The target is the cyanophage baseplate Pam3 plug gp18 domain-containing protein.

Target sequence: MALLEIPLRAEPSQALSLVLGGQDVTLRLFTRDMDDRPRLYCDLMASGVWVWRGRLCHNGQGLKLYDYLPFEGDLVFVDMQADADPQWSGLGDRWRLVWGTDADWAALLADKEEA

Starting nanobody binder, numbered sequentially: QLQLVESGGGLVQAGGSLRLSCTASGFSHVMGWFRQGPGKEREFVASISGDGVLTYYADSVKGRFTISRDNAKNTLYLQMNSLKSEDTAVYYCAAEKSYRLVGFRDEEKYGYWGKGTRVTVSS

Backbone model:
Amino acid sequence: MALLEIPLRAEPSQALSLVLGGQDVTLRLFTRDMDDRPRLYCDLMASGVWVWRGRLCHNGQGLKLYDYLPFEGDLVFVDMQADADPQWSGLGDRWRLVWGTDADWAALLADKEEA
Amino acid sequence: QLQLVESGGGLVQAGGSLRLSCTASGFSHVMGWFRQGPGKEREFVASISGDGVLTYYADSVKGRFTISRDNAKNTLYLQMNSLKSEDTAVYYCAAEKSYRLVGFRDEEKYGYWGKGTRVTVSS
């Protein structure tokens, strides 16, 4: 299991360039006030192509949504305190953004009973 | 069932350091440390994901305490530096009862608990 935490700042918008699983990634996070409620959105470019743009960030849900998209692995927001969608003011502390392979996420996000 | 045994507690002078260990009888994903001081309710201290990548700390211990784990030995650690008298407490090792990466601070996430080890910080 080899999750990677993406170092985020607590800012309404930011962009990062990093390497995930050998892929050159550009990640953009931005906030829009919709119905007097700030919501966090994400754009991702991987290996020179935009994989998605304007993806609404939900806690605990992979941002890729579709396995066929040209990006190995997935990015998931983790609320360290509860189970609420990410807010920009808590990025990097309460809400962590994590990359893992599809196998890593399948193993971690499935409900299991452990002895 | 999963069994957790803490060790490493003791008496230490303010400003000192102490390392707590918790040996688990098997692997658990999210693990954490809680503490209960005299006359206080049990409070969250620190937590760590199964692979050790995600760590989360109570504000009162950030920068002074470090949580870590050695999965080959099924052992959880808490390195406590710059200890203060308010750190005096019984420290409990805890492990999650469900397989989810959320709510690391939430006491209800943890279904397995050790019996605790006492830490006393003298002035």

All structures and outcomes here are computed predictions, unconfirmed by experiment.

Round 1 makes L54V+V102L. Binder L54 lies against target V78, M80, R96 and V98, and binder V102 against target D83. The variant is predicted to be strongly affinity-lowering. No reliable pose emerges. Valine may be too short to replace L54, but neither mutation is tested alone.

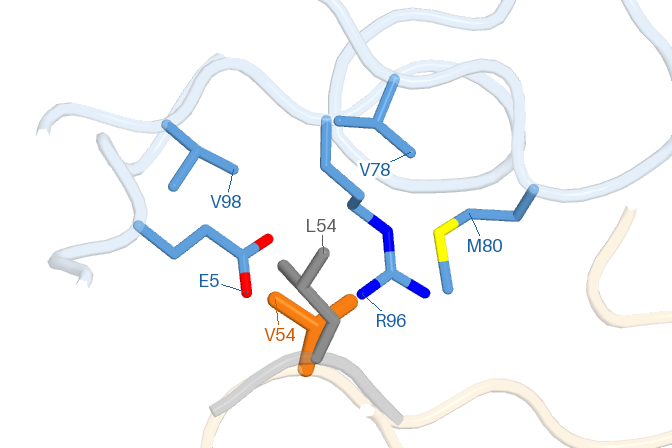
L54V laid onto the template pose near target V78, M80, R96 and V98, with the old side chain gray, the new one orange and target residues blue. Each close-up shows one of several predicted models, with close polar atoms joined by dashes; only those that persist from model to model count as bonds in the text.

Round 2 makes V53L+Y56R, where binder V53 touches target L3 and binder Y56 touches target M80 and Q81. With these mutations, predicted binding is severely compromised. The binder cannot be placed with confidence, perhaps because a flexible cation substitutes poorly for the ring, although V53L could also contribute.

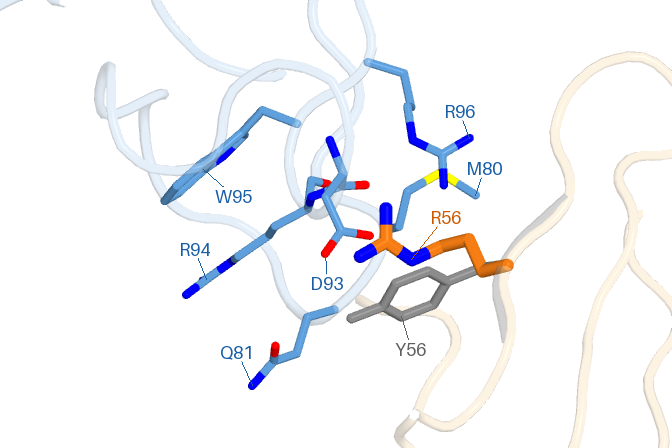
Y56R laid onto the template pose near target M80, Q81, D93 and R96.

Round 3 makes L101T at a leucine resting on target V78. Modelled binding after this mutation is far worse than that of the template, still the starting design. The pose is uncertain, but a small polar residue probably cannot maintain the hydrophobic contact.

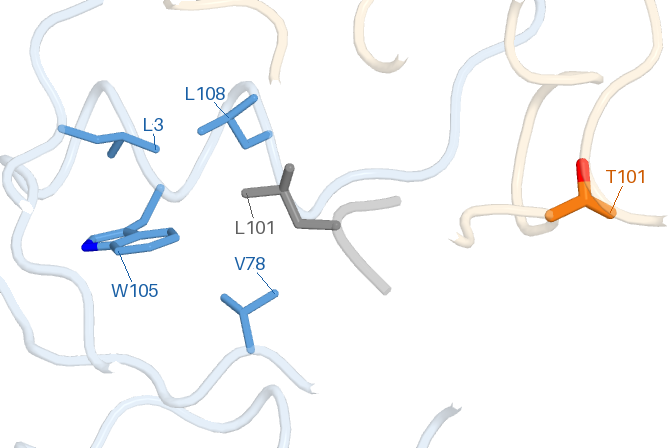
L101T laid onto the template pose near target V78, W105 and L108.

Round 4 makes Y99R+L101M+F104L. Binder Y99 contacts target L108 and K112, while binder L101 meets target V78. Binder F104 rests on target M80, and their backbones hydrogen-bond. This variant is predicted to be a much weaker binder than the template. It yields no dependable pose, leaving the responsible mutation unclear.

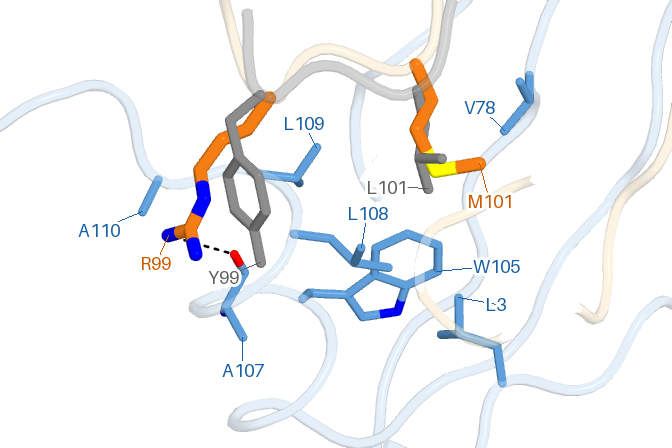
Y99R+L101M near target V78, W105, A107 and L108.

Round 5 makes V102K at a valine lying against target D83. Owing to V102K, the modelled complex strengthens, and the variant becomes the template. Lysine keeps the contact and adds a salt bridge to D83, while binder R100 loses its own. Binder Y99 gains contact with target D111, and binder L101 with target W105. Charge pairing may explain the gain, as may this neighboring packing.

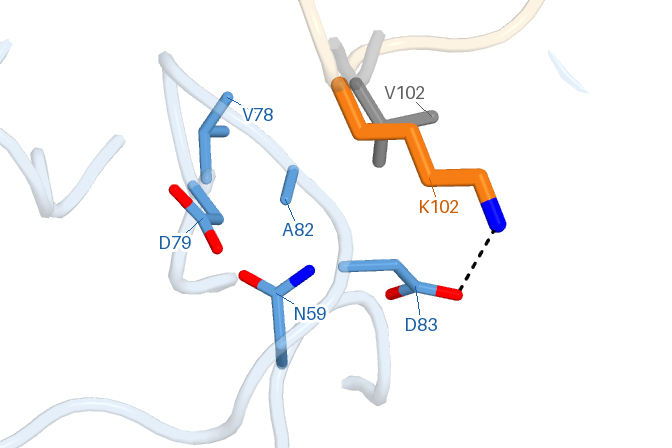
V102K near target D79, A82 and D83.

Round 6 makes Y99R+R105A. Binder Y99 touches target D111, and binder R105 touches target Q81 while sharing a backbone hydrogen bond with target M80. In the prediction, the variant seems to bind far more strongly than the template, and both mutations are carried forward. R99 hydrogen-bonds to the backbone of target A107 and contacts target L108 and D111. A105 keeps the M80 bond, suggesting that a long side chain is unnecessary there. Arginine may suit the helix end near acidic D111, but either mutation could account for the gain.

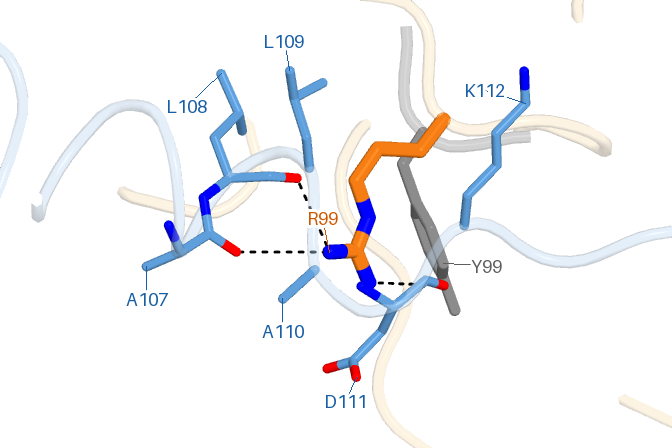
Y99R near target A107, L108 and D111.

Round 7 makes S98G+R99G+F104Y. Binder S98 grazes target E113, R99 engages target A107, L108 and D111, and F104 sits on target M80. The prediction marks the variant as sharply affinity-lowering. Neither glycine holds a lasting contact, whereas Y104 keeps the M80 interactions and adds target V78. Lost contacts and a more flexible loop are plausible causes, though the added hydroxyl is not excluded.

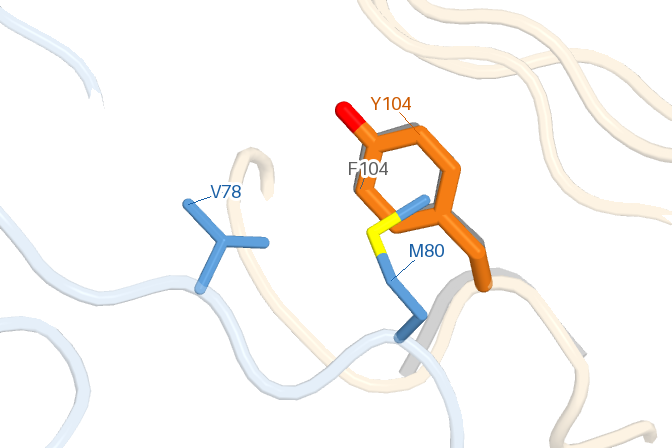
F104Y near target V78 and M80.

Round 8 makes T55Y+Y56Q. The backbone of binder T55 bonds to target R96, and binder Y56 contacts target M80, Q81 and D93, hydrogen-bonding to Q81. If these mutations were made, binding would be expected to suffer greatly. Y55 preserves the backbone bond, but Q56 retains only M80, pointing to loss of the ring at 56 as a likely cost.

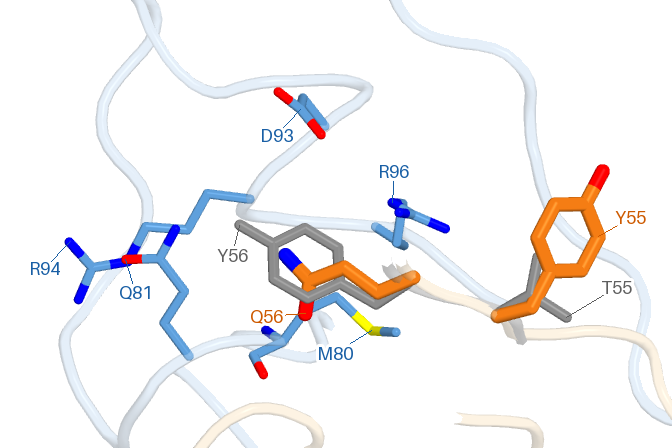
T55Y+Y56Q near target M80, Q81, D93 and R96.

Round 9 makes L101W+D106M. Binder L101 nestles among target V78, W105 and L108, while binder D106 only brushes target Q81. Computed binding is far worse than the template's. W101 meets target W105 and L109, M106 has no persistent partner, and the binder shifts. New contacts form with target M80, Q81 and R94, but binder D51 loses its bond to target L3, V53 leaves the same residue, and L54 leaves target V78. Tryptophan is probably too bulky for the leucine's site.

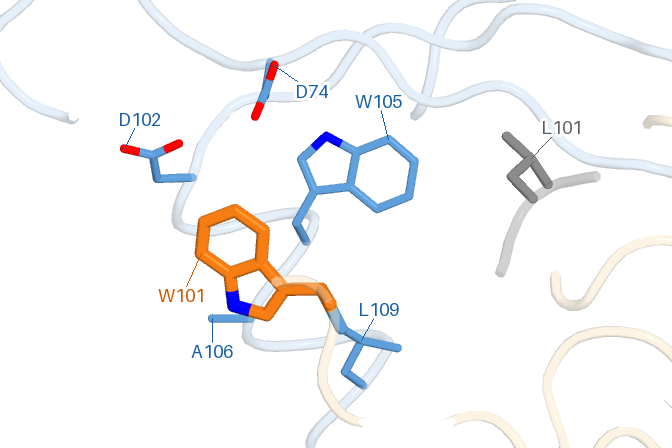
L101W near target W105 and L109, with the old binder laid onto the new pose.

Round 10 makes L54Y+G103I+F104P. Binder L54 touches target E5, V78, M80, R96 and V98. The backbones of binder G103 and F104 pair with target D79, A82 and M80. The variant is modelled as a far weaker binder than the template and has no trustworthy pose. Proline lacks an amide hydrogen and could disrupt that pairing, while either enlarged side chain might clash.

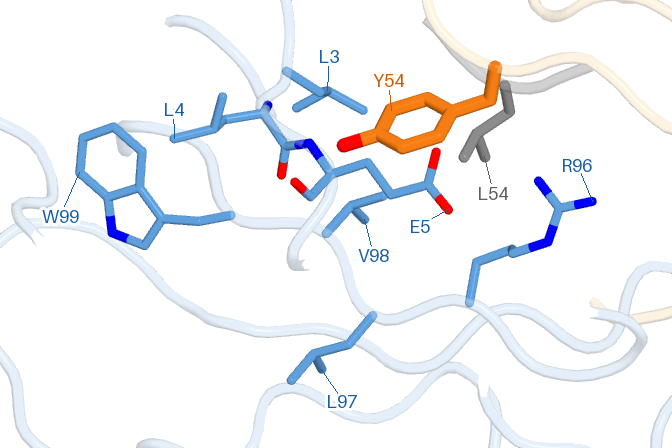
L54Y laid onto the template pose near target E5, R96 and V98.

Round 11 makes H29E+E96Q+K102V. Binder H29 touches target L108, binder E96 has no regular partner on the target, and binder K102 forms a salt bridge with target D83. Owing to these mutations, the complex is predicted to strengthen, and all three enter the template. E29 still touches L108 and Q96 remains unengaged. V102 lies against D83, whose salt bridge returns to binder R100, and binder L54 loses target M80. The restored bridge may compensate for the lysine, but the contacts do not explain the net gain.

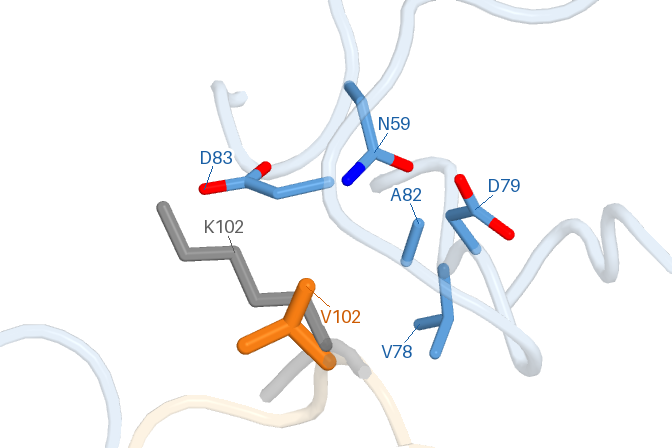
K102V near target D79, A82 and D83.

Round 12 makes Y56L+L101V+G103N. Binder Y56 spans target M80, Q81 and D93, L101 touches target V78 and L108, and G103 pairs with the backbones of target D79 and A82. The modelled variant seems to bind much less strongly than the template. L56 keeps only M80, V101 keeps only L108, and N103 touches A82 without the hydrogen bond. Any of these losses could contribute.

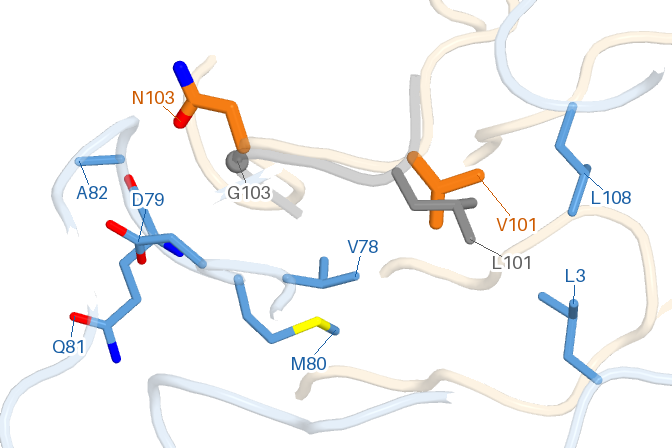
L101V+G103N near target V78, D79, A82 and L108.

Round 13 makes V53W at a valine touching target L3. The variant is predicted to be strongly affinity-lowering. W53 keeps L3 and reaches target V98, but binder L54 trades V98 for target M80, and binder D51 loses its bond to the L3 backbone. The large ring appears to displace its neighbors.

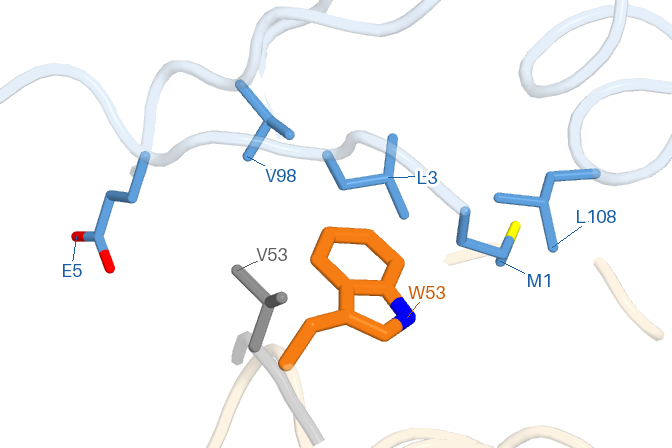
V53W near target L3 and V98.

Round 14 makes S98G+L101I. Binder S98 now hydrogen-bonds to target D111, and binder L101 contacts target V78 and L108. If these mutations were made, binding would be expected to weaken. G98 merely skims target K112, while I101 keeps both contacts and adds target W105. The lost hydrogen bond may be the cost, although isoleucine's branching could also matter.

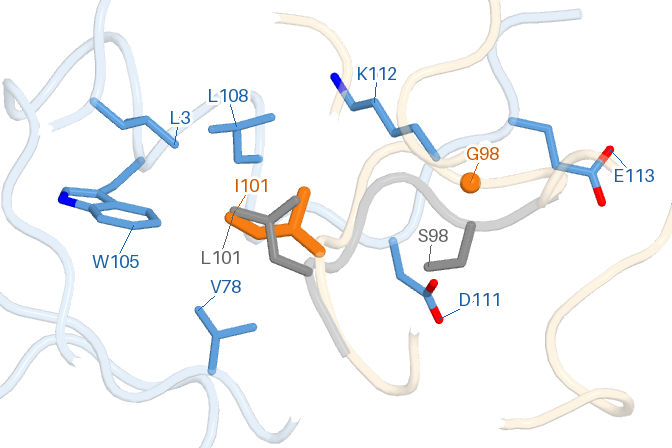
S98G+L101I near target V78, W105, L108 and D111.

Round 15 makes L54I+Y56H+G103H. Binder L54 contacts target E5, V78, R96 and V98, Y56 covers target M80, Q81 and D93, and G103 bonds to target D79 and A82. Predicted binding falls far below the template's. I54 touches only M80 and V98. H56 keeps M80 and bonds to R96 but loses Q81 and D93. H103 leans on target A82 and D83 without the A82 bond. The new contacts apparently fail to replace the old.

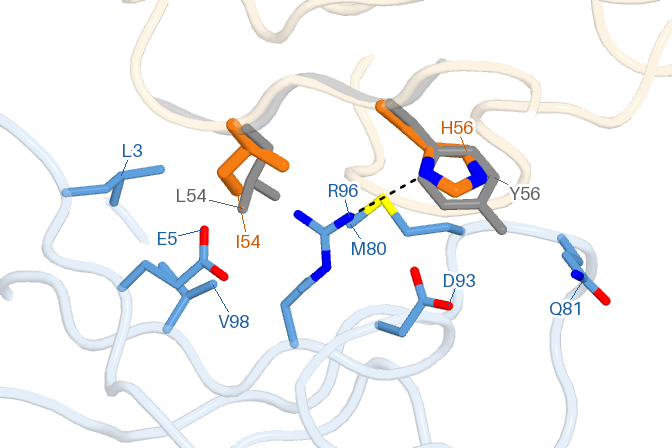
L54I+Y56H near target M80, Q81, R96 and V98.

Round 16 makes Y56R+R100M+Y112K. Binder Y56 lies on target M80, Q81 and D93, R100 pairs with target D83, and Y112 makes no consistent contact. This variant is computed to be a much weaker binder than the template. Its pose is unresolved, but removing both the ring at 56 and the salt bridge is a plausible cause.

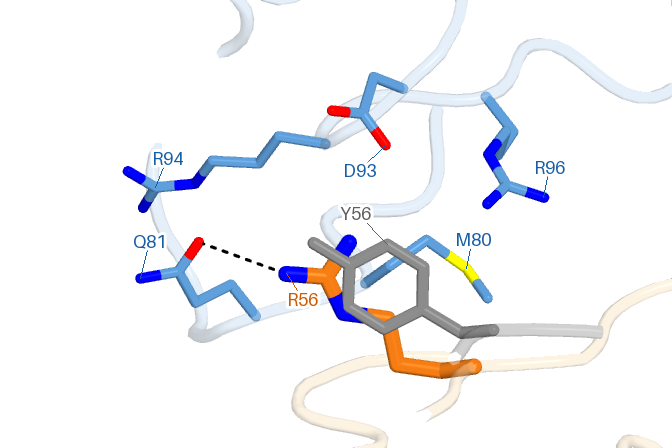
Y56R near target M80, Q81, D93 and R96.

Round 17 makes L101T in the current template, where the leucine touches target V78 and L108. Owing to L101T, the modelled complex weakens greatly. T101 scarcely reaches V78, and binder V102 loses target D83, suggesting that leucine both fills a hydrophobic site and positions the loop.

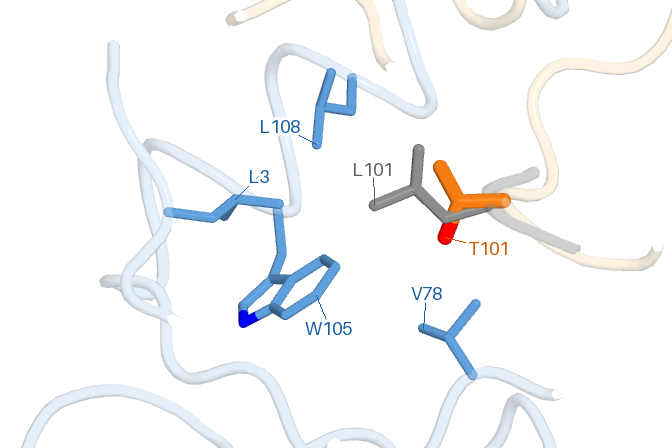
L101T near target V78, W105 and L108.

The best design is the round 11 variant, H29E+E96Q+Y99R+R105A relative to the start. It has a confidently modelled interface and is predicted to bind far better than the starting nanobody.

Final sequence: QLQLVESGGGLVQAGGSLRLSCTASGFSEVMGWFRQGPGKEREFVASISGDGVLTYYADSVKGRFTISRDNAKNTLYLQMNSLKSEDTAVYYCAAQKSRRLVGFADEEKYGYWGKGTRVTVSS

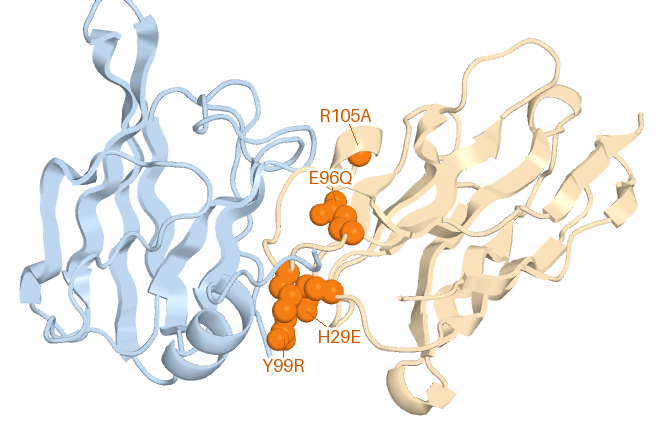
The final complex, with the target pale blue, the binder pale orange and side chains differing from the start as orange spheres.

The predictions favor a binder whose residues 103–105 pair backbone to backbone with target D79, M80 and A82, using glycine at 103 and phenylalanine at 104, with alanine sufficing at 105. Around this segment they favor leucine at binder 101 against target V78 and L108, leucine at 54 against target V78 and V98, and tyrosine at 56 across target M80, Q81 and D93. Binder D51 and a compact V53 hold target L3, and a positive side chain at binder 100 or 102 pairs with target D83. Y99R+R105A is favored as a pair, although R99 shows no steady contact in the final complex.

The clearest things to avoid are threonine at binder 101 and tryptophan at 53, each tested alone. Combined mutations also argue, less directly, against replacing L54 or Y56, enlarging 101 or 103, and placing glycine at 98 or 99.